The target here is a LuxR family transcriptional regulator from the bacterium Variovorax boronicumulans, possibly one domain of it; proteins of this family switch genes on or off by binding DNA. This is the chain we worked with: MNEWTHDVLGRLNQASEPSEVLAQLSVASRHLGFEHCAYGLRTLVPFTRQKTLMFSTYDERWNRRYIDAGYLQVDPTVAHGVHSGTPVVWDNEVFRNAPQMWDEARSFGLRVGWAQSVFEPDARVGMLTLARSGEPLTAAEMLAKDLLLQWLVHTAHRAFCRLLGGSPLEGIEPLSERQVEVLRWTGDGKTSDAIASILGISKPTVEFHLQNAMARLGVPTKSSAAAFASRLGLLN

The site combines two surfaces. One is a strand and the loop leading into it, running from Arg42 through Phe47, Thr48, Arg49 and Gln50 to Ser56. The other is a helix from Pro204 to Arg216, followed by a loop through Gly218 and Pro220. So a binder meets greasy patches at Phe47, Phe208 and Ala215, polar groups at Gln211 and Asn212, and positive charges at Arg42, Arg49 and Arg216.

The binder is a 73-residue miniprotein, with a loop at each end and two helices that lie against the target. It began as this sequence: MAAILNKASEENQKKADKALKALLRIADAVGEYYELMGKDNKDAEELLKEITKLLPKHRKAIAKKFGLDYEED

Folding the sequences together gives this model.
């Protein structure tokens, strides 16, 4: 256990504003050999209330360019991070479909980077990004820092979520009893045919209730609908 | 520095939410009609099947109209 990790954790736990969290994230990032850090929190569901918040130590001109150019929509680290919690190390291959963004980021000193996401059951996704202008990030450095990077990504995410609050689930209309029954069996991995047999209703009726429940929850996938409803306590 | 990077404006999100709720009222009405007409009513069952196929299509249309991200199964 490093002494600086104890201090950072203590200050994160006492932080009352997101700017204080970012300041400690910056301290930790520098201990890990990175000049810059960013944290984004995305709420992707319900799809009618999507939200993305970003905090960073980046040059303000880059932050302004990122927004103005709509780079959130093409950033490959974001595209990866909304689906996977595996880390991304920046390179030409990662950015092959966003070469202009890659060139511009590097001109602002964001030349070497690492990003990793943490997923909440309520469909929020946090992503930590660490960046520097200097030495490439080697496999040896990654191995040496892996435990501290994992600690930092989860610790920063927890601190931001505590302060930012906001459940994406406010205002969701109640599910019907049939919708609840269908989602329970869907979460158990049952097919529409099996659910129809279990509930004594037709397969089209099962599929109707599933699609209606997905629309009501504002989620695009069956797996997320079952998980989301369970997290909310809607499935008893 | 803090930034809000939403693709759609708050006004567009509110309009999308209203549109989705309107779509849900239509789906609920079809479900009620089906239950009242009885499980052996072939025409009511066909209506249920049609609305079921249209729900994801119209969720996607709402997302497109109001500039929201939407991915299906």
């Amino acid at each position: 256990m490093n002494e600086w990790t104890h201090d950072v954790l203590g200050r994160l736990n006492q932080a009352s504003e997101p700017s204080e969290v970012l300041a400690q994230l910056s301290v930790a990032s520098r201990h890990l050999g990175f000049e810059h850090c960013a944290y984004g929190l995305r709420t992707l569901v319900p799809f009618t209330r999507q939200k993305t918040l970003m905090f960073s130590t980046y040059d303000e001109r880059w932050n302004r360019r990122y927004i103005d150019a709509g780079y959130l929509q093409v950033d490959p680290t974001v595209a990866h991070g909304v689906h996977s919690g595996t880390p991304v190390v920046w390179d030409n291959e990662v950015f092959r479909n966003a070469p202009q963004m890659w060139d511009e980021a590097r001109s602002f000193g964001l030349r070497v980077g690492w990003a990793q996401s943490v997923f909440e059951p309520d469909a929020r996704v946090g992503m930590l990004t660490l960046a520097r202008s200097g030495e490439p990030l080697t496999a040896a450095e990654m191995l040496a820092k892996d435990l501290l990077l994992q600690w930092l990504v989860h610790t920063a995410h927890r601190a931001f979520c505590r302060l930012l609050g906001g459940s994406p689930l406010e205002g969701i209309e109640p599910l019907s009893e049939r919708q609840v029954e269908v989602l329970r069996w869907t979460g158990d991995g049952k097919t529409s045919d099996a659910i129809a047999s279990i509930l004594g209703i037709s397969k089209p009726t099962v599929e109707f209730h599933l699609q209606n429940a997905m629309a009501r929850l504002g989620v695009p996938t069956k797996s997320s609908a079952a998980a989301f409803a369970s997290r909310l306590g809607l499935l008893n | 520095m803090a930034a809000i990077l939403n693709k759609a404006s708050e006004e567009n999100q509110k309009k999308a939410d209203k549109a989705l709720k309107a779509l849900l009222r239509i789906a609920d009405a079809v479900g009620e009609y089906y239950e009242l007409m009885g499980k052996d009513n072939k025409d009511a069952e066909e209506l249920l099947k049609e609305i079921t196929k249209l729900l994801p299509k119209h969720r996607k249309a709402i997302a497109k109209k109001f500039g929201l991200d939407y991915e299906e199964d």

In the starting model, the first loop paired backbone to backbone with target residues 52 to 56, while Leu20, Ile62, Ala63, Leu68 and Tyr70 gathered around the target's Phe47. Every effect I describe rests on how a structure prediction model scored the interface, and the structures are computed too; nothing was measured. Each step altered the running best, meaning the best design found up to that point.

The first step made two changes, Lys21Trp and Leu55Glu. With both in place, the binder appeared to underperform the running best by a wide margin, as modelled, so the starting design stayed. Lys21, on the first helix, had only grazed the target's Gly171 and Glu173. Leu55, on the second, had rested against Gln211. The model found no settled placement for the double variant. Putting a negative charge where a greasy side chain had been may have hurt, but the pair was never separated, so neither change can be blamed alone.

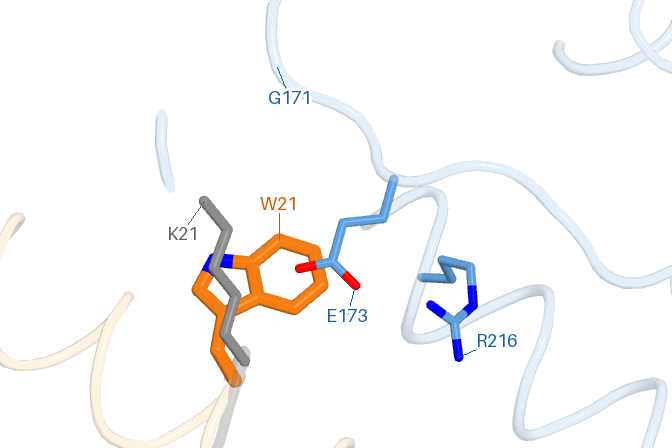
Lys21Trp laid onto the earlier design's pose, with the old side chain in gray, the new one in orange, and the target's Gly171, Glu173 and Arg216 in blue. Here and below, any dashes link polar atoms that lie close in one sampled model; the text goes by what most predictions agree on, which may be fewer bonds.

The second step was Glu72Arg, in the closing loop. With the running best as the baseline, this change kept predicted affinity for the target about level, and it was not carried forward. Glu72 had hardly met the target's Pro220 and Thr221. The arginine lay against Phe119 instead, and the binder's Met1 picked up a contact with Leu22. The longer side chain evidently reached new surface, but the contacts don't say why that brought no gain.

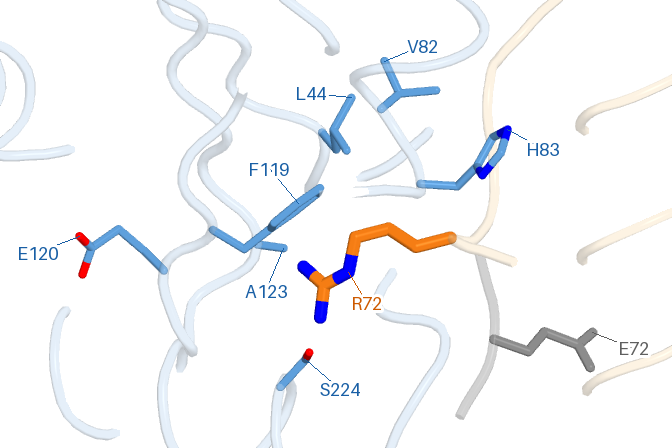
Glu72Arg, with the old binder laid onto the new pose, near the target's Leu44, Val82, His83, Phe119, Glu120, Ala123 and Ser224.

Next came Arg59Phe, on the second helix. If the binder were given this change, it would likely bind the target worse, so the running best stood. Arg59 had lain along the target's Phe47 and Ala215 while hydrogen bonding to Gln211, through both its side chain and its backbone. Phenylalanine kept only the Ala215 contact, and the binder's Thr52 lost its own touch on Gln211. A likely reason is that the ring, which cannot hydrogen bond, also failed to hold on to Phe47 in compensation.

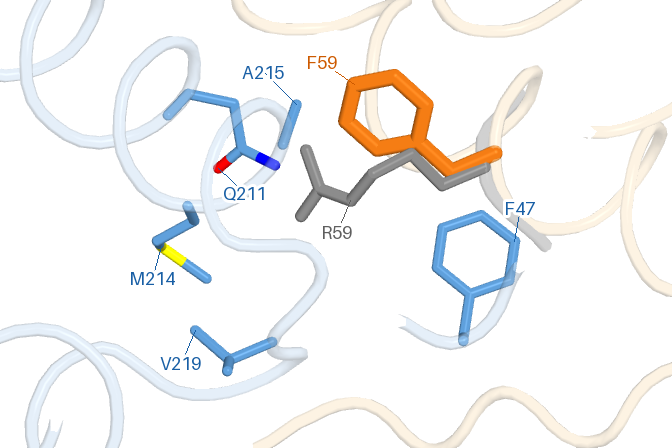
Arg59Phe, with the target's Phe47, Gln211, Met214, Ala215 and Val219.

The fourth step was Ala2Ile, in the opening loop. Where this change was made, the binder's predicted affinity climbed, and the variant became the running best. Ala2 had rested on the target's Phe55. Isoleucine settled against Met54 and Asn63, with a backbone-to-backbone hydrogen bond to Met54, while the neighboring Met1 took over Phe55. Farther off, Gln13 bonded to the backbone of Arg49 and Glu71 to His83, though Leu5 lost its packing on Thr52. The larger greasy side chain probably helped by covering more of the strand.

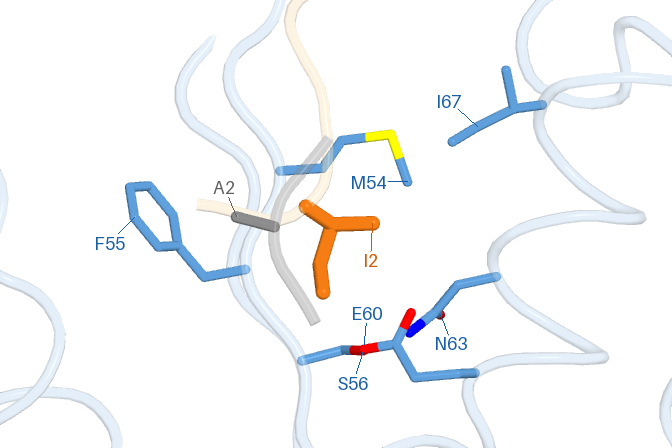
Ala2Ile, with the target's Met54, Phe55, Ser56, Glu60, Asn63 and Ile67.

We then tried Leu68Val, in the closing loop. With valine in place, the binder appeared to underperform the running best badly, by the model's reckoning, and the change was dropped. Leu68 had pressed on the target's Phe47; valine held no steady contact at all. The whole pose shifted, and Gln13 lost its contacts with Thr48 and Arg49. New ones formed elsewhere, including a salt bridge from Lys21 to Glu173, without rescuing the prediction. Valine is shorter than leucine, and may simply not have reached.

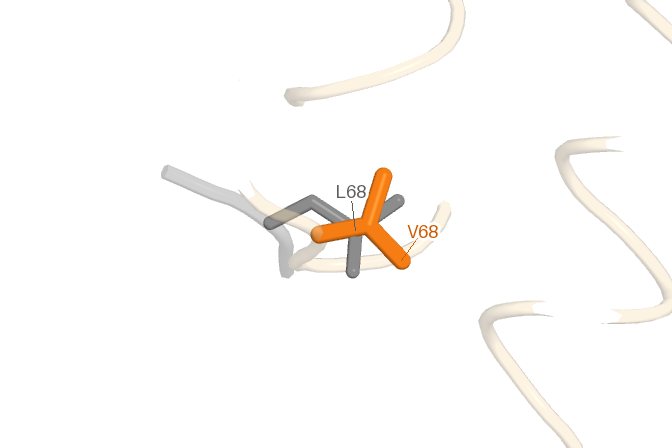
Leu68Val, with the old binder laid onto the new pose and no target residue close enough to be drawn.

The sixth step paired Gly31Leu, on the first helix, with Arg59Asn, on the second. With the running best as the baseline, the pair kept predicted affinity at about the same level, and the running best was unchanged. Gly31 had only brushed the target's Phe208, whereas leucine packed on it. Asn59 kept Phe47 and Ala215 but traded both bonds to Gln211 for one to the backbone of Ala215. Elsewhere, Gln13 lost its bond to the backbone of Arg49 and Asp17 gained a salt bridge with that same arginine. Gains and losses may have offset each other, but the two changes can't be told apart.

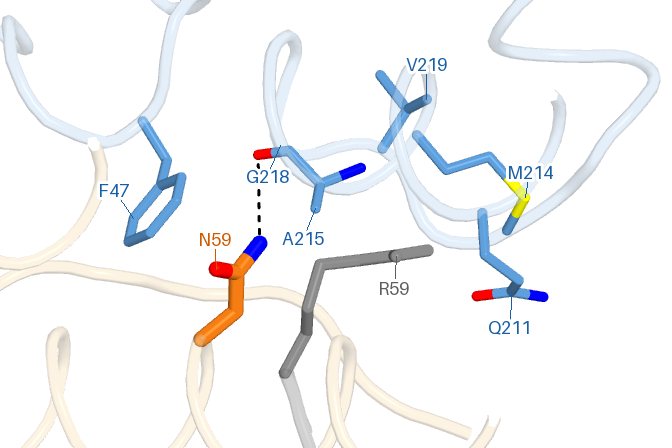
Arg59Asn, with the target's Phe47, Gln211, Met214, Ala215, Gly218 and Val219.

Glu71Leu followed, in the closing loop. If the binder were given this change, it would likely bind the target better, and it was carried forward into the running best. Glu71 had hydrogen bonded to the target's His83 and rested against it. Leucine let go of that histidine and packed on Val82 instead, while Ile2 touched Ser56 and Leu68 touched Gln50. The plausible reading is that a greasy side chain suited Val82, enough to repay the lost hydrogen bond.

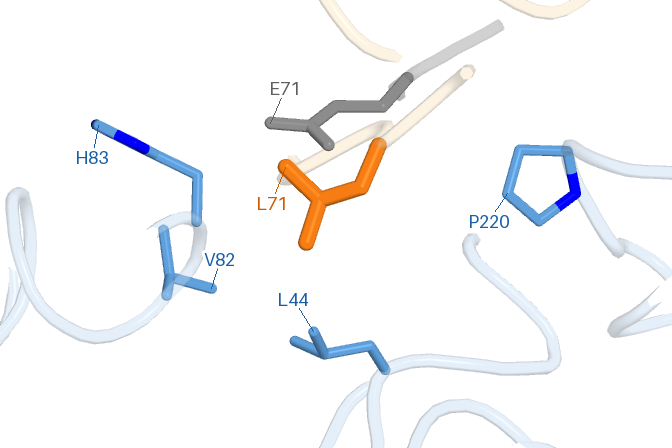
Glu71Leu, with the target's Leu44, Val82, His83 and Pro220.

The eighth step returned to that residue with Leu71Pro. Where this change was made, the binder's predicted affinity slipped, and leucine was kept. Proline is greasy too, and it did pack on the target's Leu44 and Pro220, but it gave up Val82. Arg59 gained a contact with Met214, and Lys21 came close to Arg49, a like charge. Proline's smaller, stiffer side chain may have been unable to reach Val82.

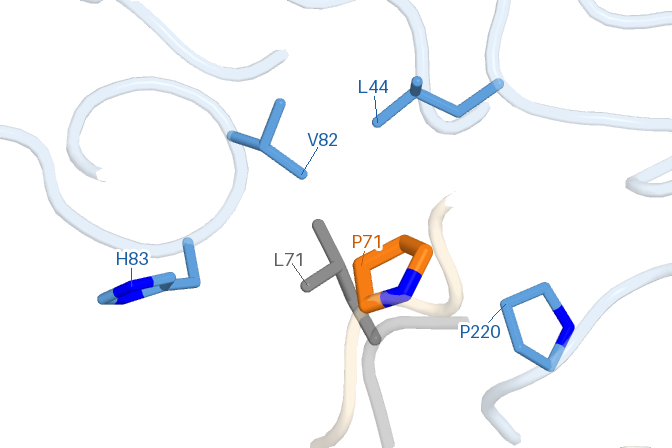
Leu71Pro, with the target's Leu44, Val82, His83 and Pro220.

Then Leu68 was revisited, this time with Leu68Phe. With phenylalanine in place, the binder appeared to match the running best, in the model's estimate, so nothing was carried forward. The ring kept the target's Phe47 and Gln50 and added Thr48. Lys7 also gained hydrogen bonds to Gln50 and Gln73, but Ile2 lost Ser56, and Ile4 lost Lys51 and Leu53. A larger greasy side chain could evidently still reach Phe47, with the gains perhaps balanced by losses in the opening loop.

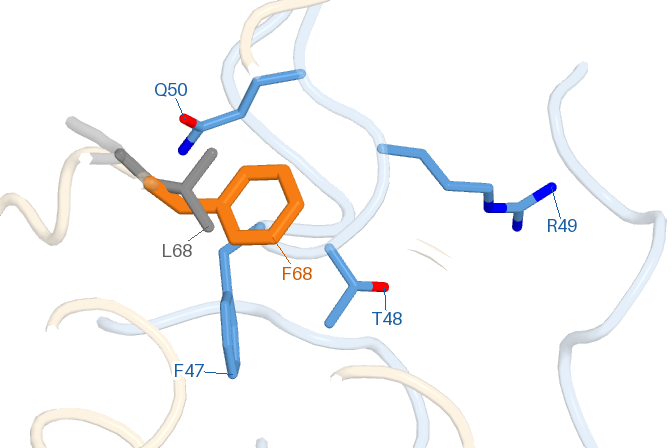
Leu68Phe, with the target's Phe47, Thr48, Arg49 and Gln50.

The tenth step was Leu20Gln, on the first helix. With the running best as the baseline, this change sharply lowered predicted affinity for the target, and the running best stayed put. Leu20 had sat against the target's Phe47, Thr48 and Ala215, in the middle of the greasy patch. With glutamine there, the model no longer settled on a way to dock the binder. The likely trouble is a polar side chain where a greasy one was needed.

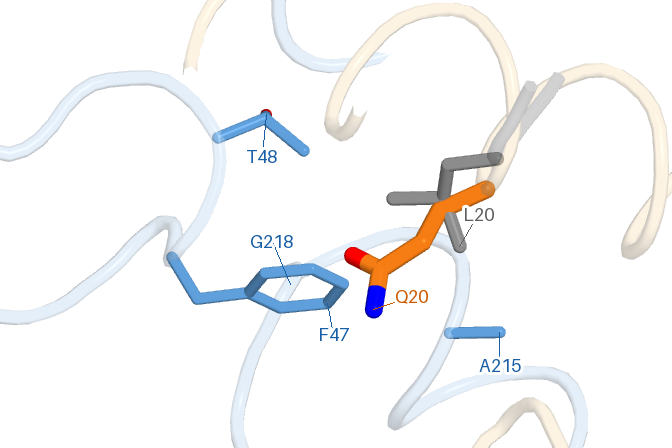
Leu20Gln laid onto the earlier design's pose, with the target's Phe47, Thr48, Ala215 and Gly218.

Lys49Phe came next, on the second helix. If the binder were given this change, it would likely bind the target worse, and lysine was retained. Lys49 had lain against the target's Pro204, at the start of the target's helix. Phenylalanine kept no lasting contact there. Losing that touch fits the decline, though the contacts don't show why an aromatic ring failed to rest on a proline.

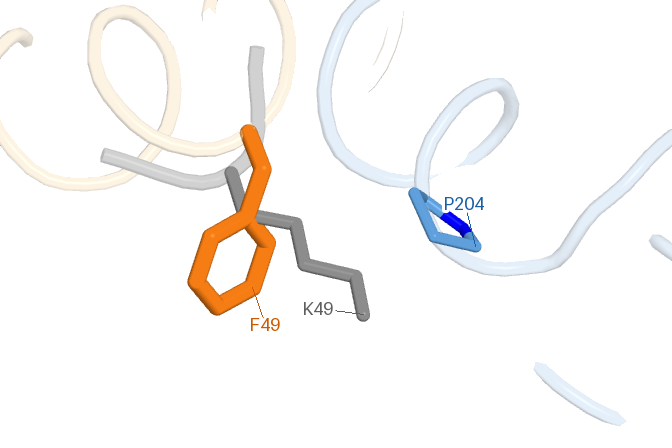
Lys49Phe, with the target's Pro204.

The twelfth step was Ala27Lys, on the first helix. Where this change was made, the binder's predicted affinity slipped a long way, and alanine stayed. Ala27 had made only light contact with the target's Phe208 and Asn212. With lysine, no dependable arrangement of the two proteins emerged. A small side chain had become a long, charged one close to the target's helix, and there may have been no comfortable place for it.

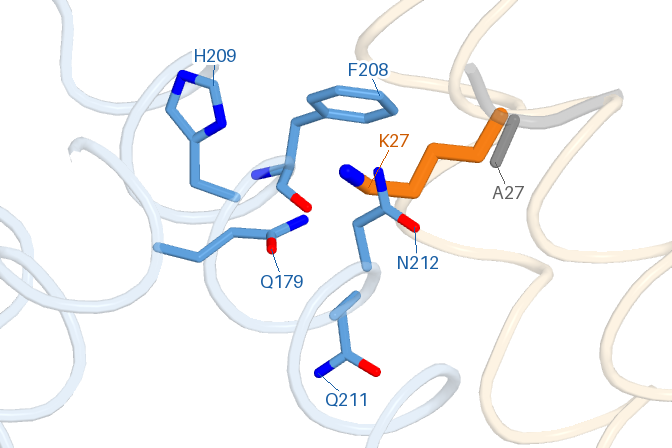
Ala27Lys laid onto the earlier design's pose, with the target's Gln179, Phe208, His209, Gln211 and Asn212.

After that came Asp17Ser, also on the first helix. With serine in place, the binder appeared to match the running best, again as predicted, and the change was not adopted. Asp17 had hydrogen bonded to the target's Thr48; serine scarcely met it. Arg59 gained a contact with Met214, which may have made up some of the difference. Serine is shorter and uncharged, so this one bond seems not to have been decisive.

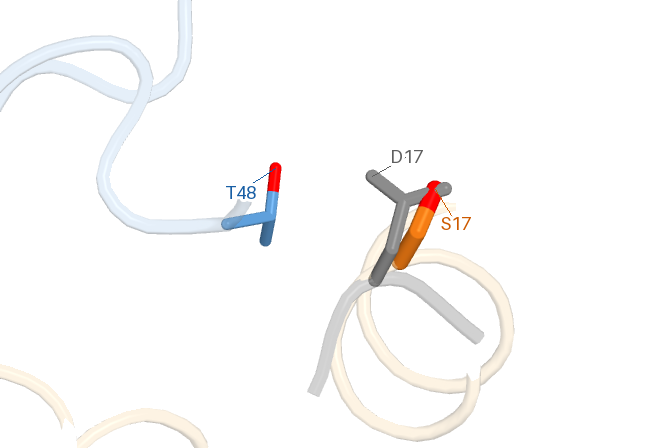
Asp17Ser, with the target's Thr48.

The fourteenth step combined Lys21Phe with Ala27Lys. With the running best as the baseline, the pair greatly lowered predicted affinity for the target, and the running best held. Lys21 had skimmed Gly171 and Glu173, and Ala27 had skimmed Phe208 and Asn212. Once more, the model gave no reliable docking. Ala27Lys had already done as badly by itself, so it could account for the result, and the effect of Lys21Phe remains unknown.

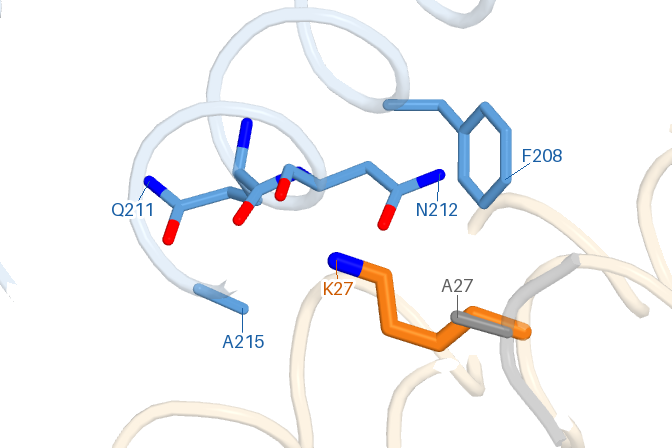
Ala27Lys laid onto the earlier design's pose, with the target's Phe208, Gln211, Asn212 and Ala215.

Then we came to Leu24Asp, on the first helix. If the binder were given this change, it would likely bind the target far worse, so leucine remained. Leu24 had packed on the target's Ala215 and Arg216. Aspartate formed a salt bridge with Arg216, as opposite charges should, but lost Ala215. In the opening loop, Ile2, Ala3 and Lys7 each dropped a contact as well. The new charge pair probably couldn't pay for the greasy contact given up.

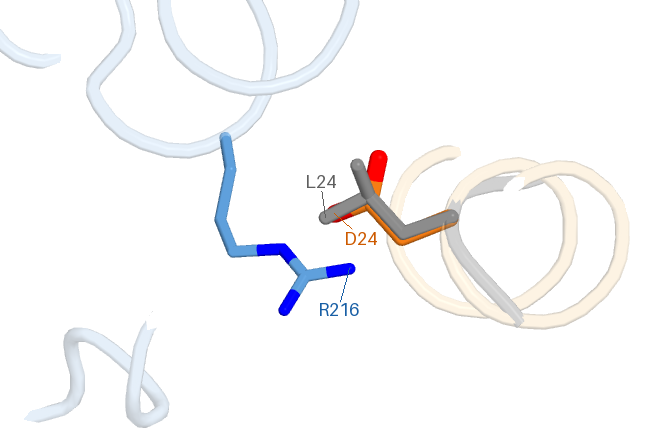
Leu24Asp, with the old binder laid onto the new pose, near the target's Arg216.

The sixteenth step made two changes, Leu24Val and Arg59Met. Where both were made, the binder's predicted affinity climbed, and the double variant became the running best. Val24 kept the target's Ala215 and Arg216. Met59 gave up the hydrogen bonds to Gln211 but held Phe47 and Ala215 and added Gly218. Leu55 also reached Asn212, while Ile2, Ile4 and Leu68 each lost a contact. Methionine's long, greasy side chain may have suited this patch, but the two changes were never tested apart, so the credit is shared.

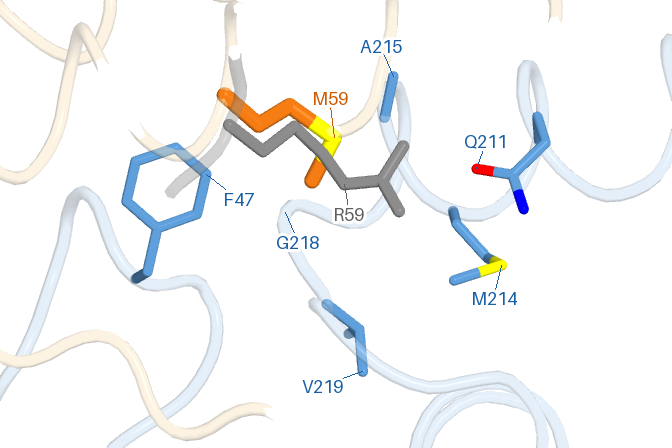
Arg59Met, with the target's Phe47, Gln211, Met214, Ala215, Gly218 and Val219.

The seventeenth step was Pro56Leu, on the second helix. With leucine in place, the binder appeared to underperform the running best, according to the model, and proline was kept. Pro56 had packed on the target's Gln211, which leucine hardly touched. Asp17 also lost its packing on Thr48. Yet Ala27 gained Phe208, Tyr34 a hydrogen bond to Thr205, and Glu45 a contact with Pro204, so the contacts only partly explain the decline.

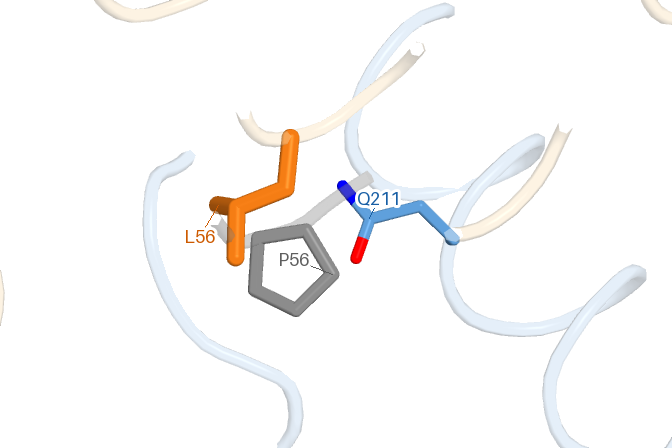
Pro56Leu, with the target's Gln211.

That left the design from the sixteenth step as the best overall, carrying Ala2Ile, Leu24Val, Arg59Met and Glu71Leu. It is predicted to bind far better than the starting design, and this is its sequence: MIAILNKASEENQKKADKALKALVRIADAVGEYYELMGKDNKDAEELLKEITKLLPKHMKAIAKKFGLDYLED

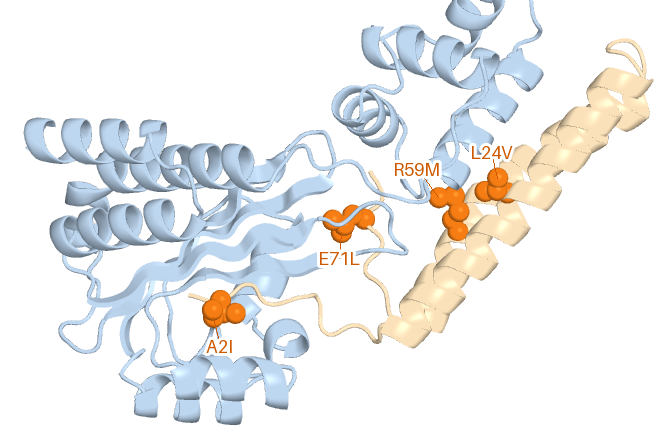
The whole final complex, with the target in pale blue, the binder in pale orange, and the side chains that differ from the start as orange spheres.

So what does this target want from a binder? Above all, the predictions favor greasy side chains around the target's Phe47 and Ala215. Leu20 belongs there, and glutamine in its place was badly predicted. Position 68 wants a side chain long enough to reach Phe47: leucine and phenylalanine did, valine did not. Position 24 should stay greasy, since aspartate lost Ala215 even as it paired with Arg216. Valine looked acceptable there, though it was only tried together with Arg59Met.

Position 59 seems to need a hold on both Phe47 and Ala215. Arginine, asparagine and methionine kept both; phenylalanine kept one and was predicted worse. Methionine was in the best design, but its own share of that gain is unproven. At position 71, leucine against Val82 was favored over both glutamate and proline.

Along the target's helix, the predictions favor keeping Pro56 by Gln211, Lys49 by Pro204, and a small residue at position 27, where lysine fared very poorly. Asp17 looked replaceable by serine. At position 2, isoleucine was favored over alanine when it was introduced, although it has no listed contact in the final model, so its role there is less clear.

Several other contacts in the final model were never tested by a change: Asp28 with Arg216, Asp69 with Arg42, Gln13 with the backbone of Arg49 and Gln50, and Leu48 and Ile51 on Phe208. They suit the target's charges, polar backbone and greasy surface, and seem sensible to keep. What to avoid, on these predictions, is polar or charged side chains in the greasy center, bulk at position 27, and any swap that gives up an established contact for a new one without checking the balance.